Q: What chemical problem does this site pose?

A: The target, a histidine phosphatase superfamily (branch 1) protein from Hyphomicrobiales, presents a strand beside a helix and a loop. A binder must satisfy backbone hydrogen-bonding groups while accommodating aromatic rings, asparagines and arginines. Every structure and binding outcome here is computed, and none is measured.

Q: The target sequence is: MDRPAMASVFRMRHAPATVSGVRSTGQGQADPVIRVHSLGEAIRFVANAYPNYDIGTVAIDCGDPSIPRLGSLEVRALWREYGERLTQE

The starting minibinder is: MSFEELKERVRRLAEREGATIIDDTDEAMQVQLPEGKYSRHLLVLKNGQIFVFEVERPGAEALQ

Here is the predicted structure of the unmutated complex.
Amino acid sequence: MDRPAMASVFRMRHAPATVSGVRSTGQGQADPVIRVHSLGEAIRFVANAYPNYDIGTVAIDCGDPSIPRLGSLEVRALWREYGERLTQE
Amino acid sequence: MSFEELKERVRRLAEREGATIIDDTDEAMQVQLPEGKYSRHLLVLKNGQIFVFEVERPGAEALQ
């Protein structure tokens, strides 16, 4: 994921987001759609909630069409670059 | 605050809100408050991280 694209995601970190393609590891239940208050929180959830969720097929979408669909690789890059700043401000 | 103290506060919240504890381990606690099309979840990890999110209830889309 290139730096201009990461900067766009960071700028939009407060926008509402949905997470799909996540499976619960603790209950074996399929979770079809997860809504998260903000894109930054969605990235944090995917990057850090591993004990309860398998993120291998994850996708994060937000309401801004300029923001690409984010998979696990994009999430890892964003979390590595920005970390907790994604949920701050 | 210890993780056990944090879990106790979450249990009290769950009792007040009529929430269901769906996971309670040494590493995590998760509670569910069903509402309408989506249920609200609170997930608390031993490292102190807290996640609040909504999960689409099974069958909600099929009711369209």

What does L45A do? Binder L45, on strand 3, only grazes target N48, A49 and N52.

A: Predicted affinity falls sharply, and no reliable pose emerges. Leucine may fill space or support the binder's sheet in a way alanine cannot.

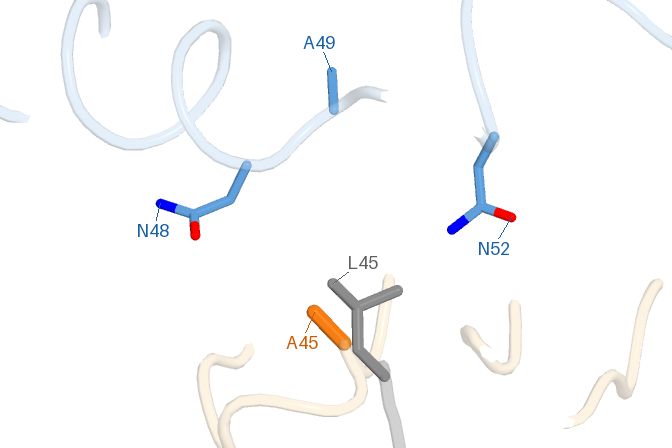
L45A beside target N48, A49 and N52, with the old side chain gray, the new one orange and target residues blue. Only one of the repeated predictions is pictured each time, with dashes for its possible hydrogen bonds; only those that persist from model to model count as bonds in the text.

Q: And Q30M/L43H/L45W? Binder Q30, on strand 2, hydrogen-bonds to target N52 and Y53, while L43 rests against N52 and L45 lies alongside.

A: This is a much poorer predicted binder, with no dependable placement. Methionine cannot keep those hydrogen bonds and the rings may crowd the site, but the effects are inseparable.

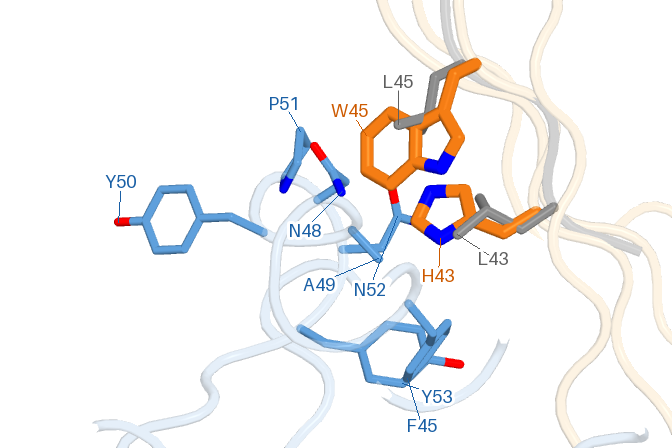
L45W and L43H overlaid on the earlier pose, near target residues including N48, N52 and Y53.

Q: What about L43I/E56F? Binder L43 contacts target N52, and E56, on strand 4, pairs its backbone with target V33.

A: The pair is expected to reduce affinity greatly. The pose becomes uncertain, and either new shape could be responsible.

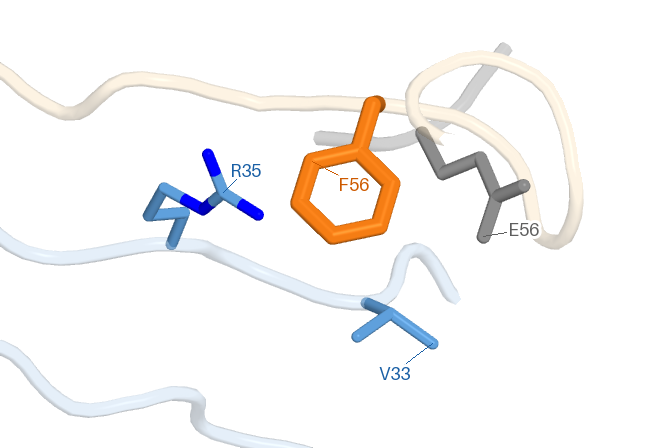
E56F near target V33 and R35.

Q: How does Q30E fare, changing the amide that bonds to target N52 and Y53?

A: Predicted affinity rises, making this variant the current lead. E30 keeps both hydrogen bonds and also packs against Y53, while binder E56 and P58 reach target Q29. A carboxylate may accept those bonds more strongly.

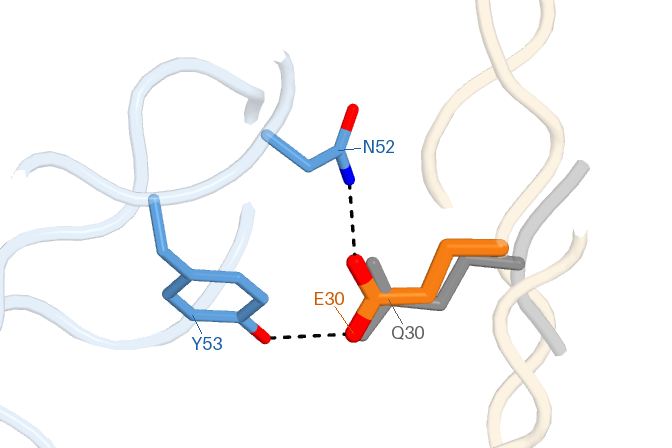
Q30E with target N52 and Y53.

Q: What of F51S/E56L? Binder F51, on strand 4, lies against target R44, F45 and N48; E56 makes backbone bonds to target Q29 and V33.

A: Predicted affinity falls steeply. L56 packs against V33, but S51 only brushes R44 and F45. Hydrogen bonds from binder E30 to target N52 and binder Q49 to target R44 disappear, suggesting a loosened interface.

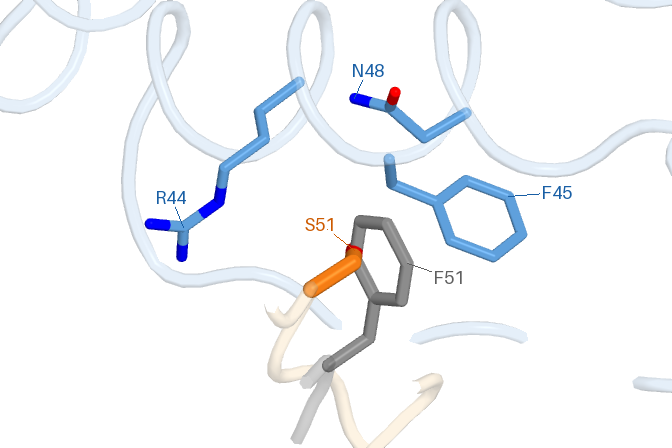
F51S beside target R44, F45 and N48.

Q: And F51S alone, removing the ring from that same patch?

A: It is a far poorer predicted binder than the current lead, with no trustworthy pose. In this sequence, the ring's packing seems necessary.

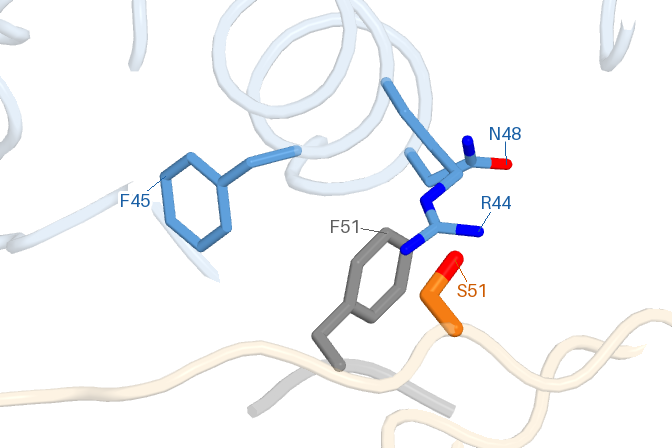
The single mutation F51S near target R44, F45 and N48.

Q: What about V44I/F51S/E56L? Binder V44, on strand 3, has no steady target contact; F51 and E56 touch the target as before.

A: This too is expected to reduce affinity greatly, and the binder finds no convincing position. The other mutations apparently cannot offset the missing ring.

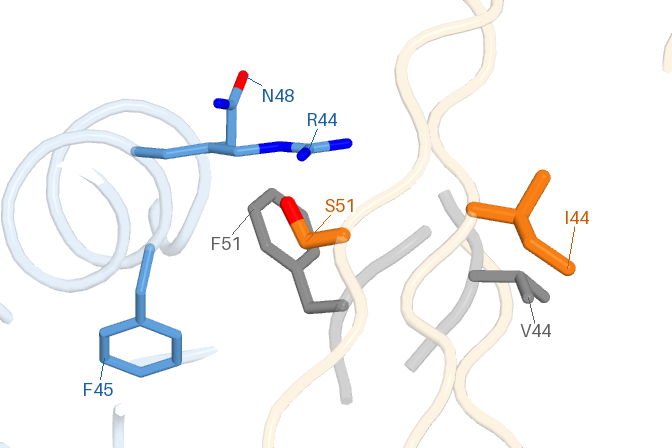
F51S and V44I, with target R44, F45 and N48.

Q: And D23S/V44I/E56L? Binder D23, on strand 1, hydrogen-bonds to target N52, V44 has no regular partner, and E56 bonds to target Q29 and V33.

A: This better predicted binder becomes the current lead. S23 retains the N52 bond, and L56 keeps its backbone bonds while adding nonpolar contact with V33. Binder E54 now packs against target R35. The extra packing may help, though no mutation is isolated.

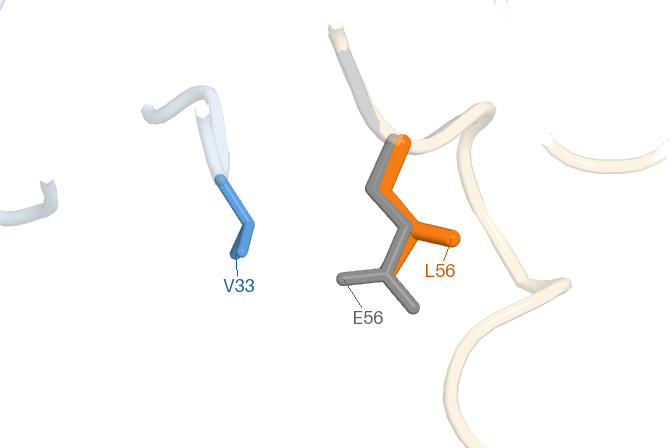
E56L next to target V33.

Q: What does M29L/E35L do? Neither of these binder strand 2 residues touches the target consistently.

A: It is expected to enhance affinity, and both mutations carry forward. Neither leucine makes steady contact, and binder L56 loses its packing on target V33. The contacts do not explain the gain; a steadier binder fold is one possibility.

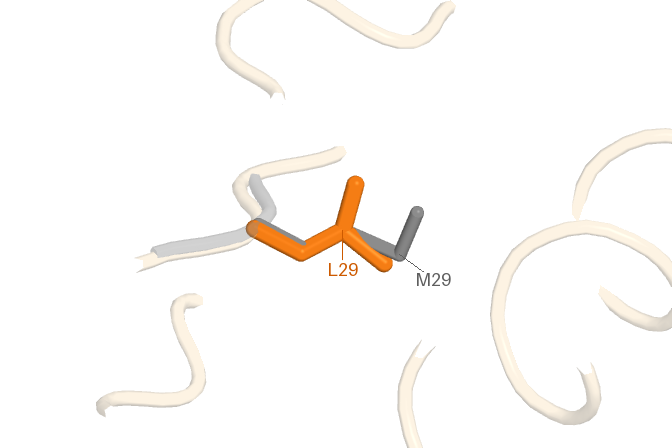
M29L, with no target residue close enough to draw.

Q: What about F51S in the current lead, where the ring still meets target R44, F45 and N48?

A: Here predicted affinity rises, and the variant takes the lead. S51 barely reaches R44 and N48, but binder V52 gains a backbone bond to R44, L45 packs against N48, and L56 regains its V33 packing. Binder Q49 loses its bond to R44, and I22 leaves target Q27. Perhaps this background lets the sheet resettle without the ring. It differs from the earlier V44I/F51S/E56L variant only by D23S/M29L/E35L, so something among those appears to matter.

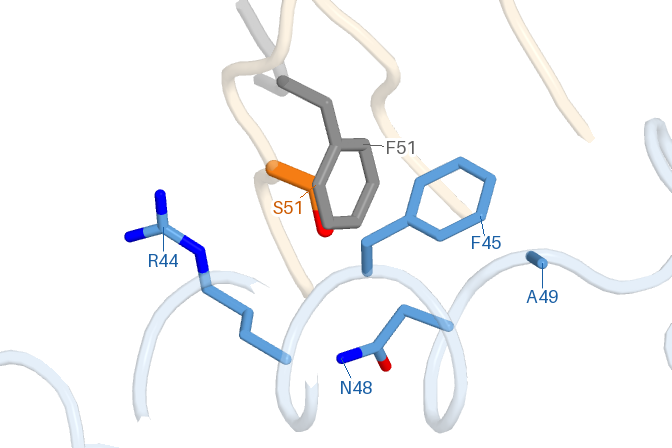
F51S among target R44, F45, N48 and A49.

Q: And H41F? Binder H41, on strand 3, lightly touches target Y53.

A: Predicted affinity falls a long way, leaving no credible pose. So slight a contact explains little, though histidine's polarity or smaller size may matter.

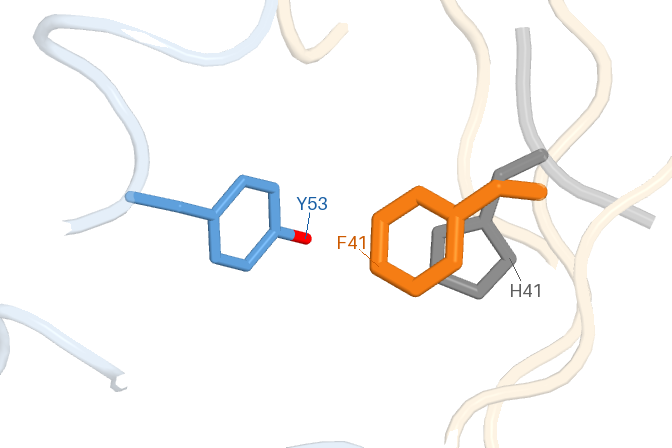
H41F near target Y53.

Q: How about E30S/I50H? Binder E30 bonds to target N52 and Y53, and I50, on strand 4, skims target R44.

A: The variant is a much poorer predicted binder, with unresolved placement. Serine is probably too short to replace glutamate, but histidine could also contribute.

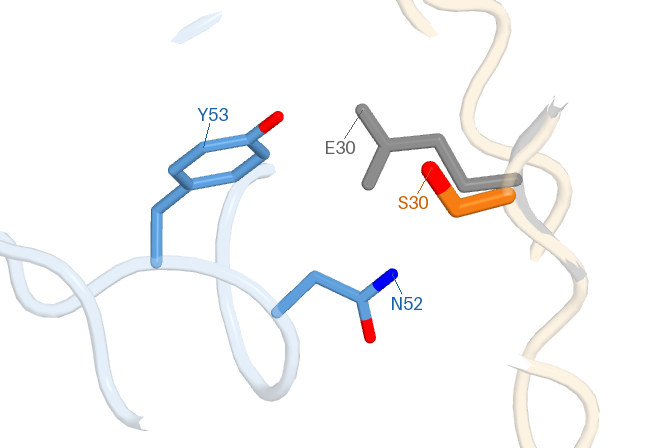
E30S overlaid on the earlier pose, with target N52 and Y53.

Q: What does Y38F do? Binder Y38, on strand 3, leans on target R35.

A: Predicted affinity is essentially unchanged, and the current lead keeps tyrosine. F38 makes the same contact, suggesting the hydroxyl is dispensable.

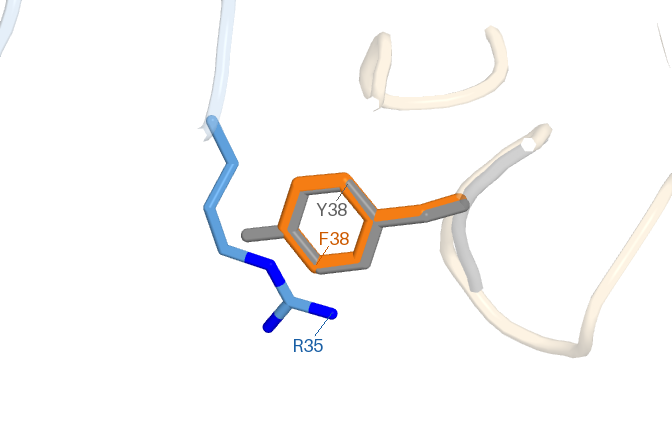
Y38F against target R35.

Q: And A28N/Y38D/F53S? Binder A28, on strand 2, grazes target P51 and N52, Y38 meets target R35, and F53, on strand 4, nestles against target I34, F45 and Y53.

A: Together they are expected to reduce affinity severely, and no reliable complex forms in the model. Losing two packing rings is a plausible cause, though no single mutation can be blamed.

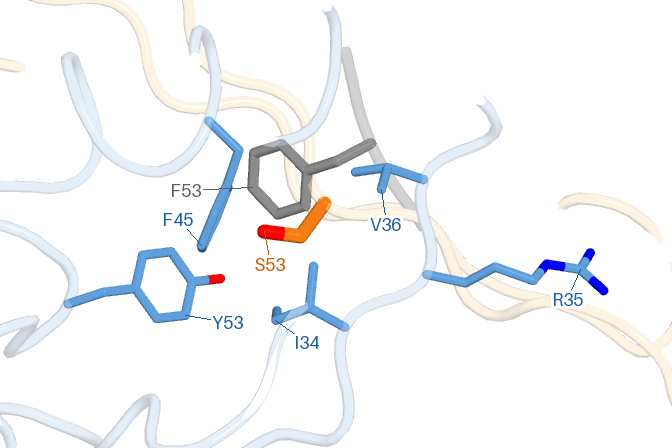
F53S overlaid on the earlier pose, with target I34, R35, V36, F45 and Y53.

Q: What about L56I? Binder L56 both packs against target V33 and pairs with its backbone.

A: Predicted affinity falls markedly. I56 keeps both interactions, and binder V55 adds contact with target P32, so the contacts leave the loss unexplained.

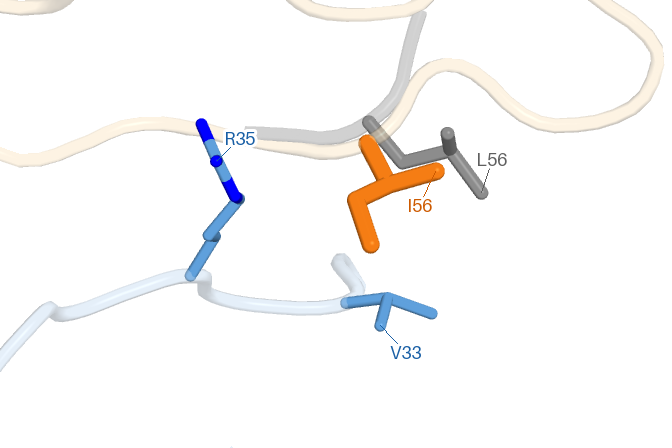
L56I beside target V33 and R35.

Q: And L56H, replacing that same leucine at target V33?

A: It is a far poorer predicted binder, without a dependable pose. A rigid ring may fit badly here; polarity alone is an unlikely reason, since glutamate is tolerated in earlier leads.

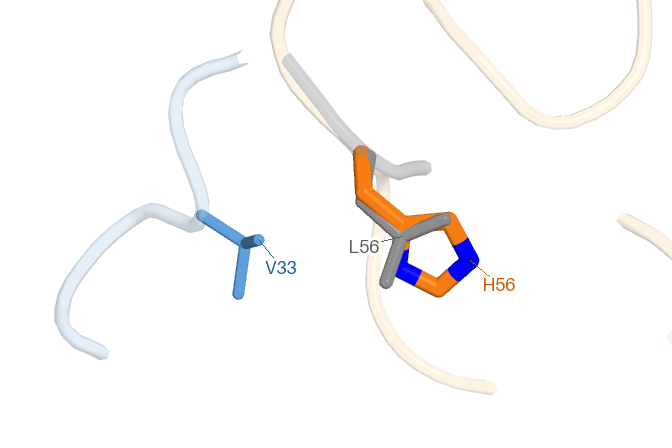
L56H near target V33.

Q: Which design is best overall, and what does this target want?

A: The best carries D23S/M29L/Q30E/E35L/V44I/F51S/E56L and is a far better predicted binder than the start, with a confidently modelled interface.

Its sequence is: MSFEELKERVRRLAEREGATIISDTDEALEVQLPLGKYSRHLLILKNGQISVFEVLRPGAEALQ

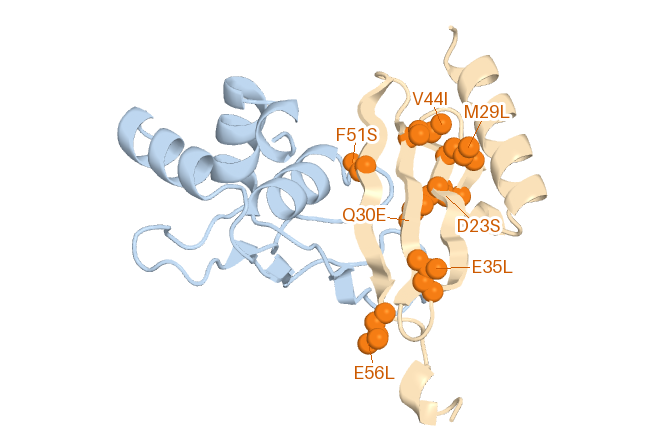
The final complex, with the target pale blue, the binder pale orange and side chains that differ from the start as orange spheres.

The predictions favor extending the target's sheet, with binder E54 and L56 pairing with the backbones of target R35 and V33, and binder V52 making a backbone bond to target R44. E54 also forms a salt bridge with R35, against which either tyrosine or phenylalanine at binder position 38 can pack.

At target N52 and Y53, they favor glutamate at binder position 30, with S23 also hydrogen-bonding to N52. Binder F53 supplies an aromatic ring to target I34, F45 and Y53, while binder L43 covers target N52, and L45 and Q49 cover target N48.

They disfavor alanine at binder position 45, phenylalanine at 41, and isoleucine or histidine in place of L56. Serine at 51 is favored only with the other accumulated mutations in place, so that choice should be judged within the sequence that will carry it.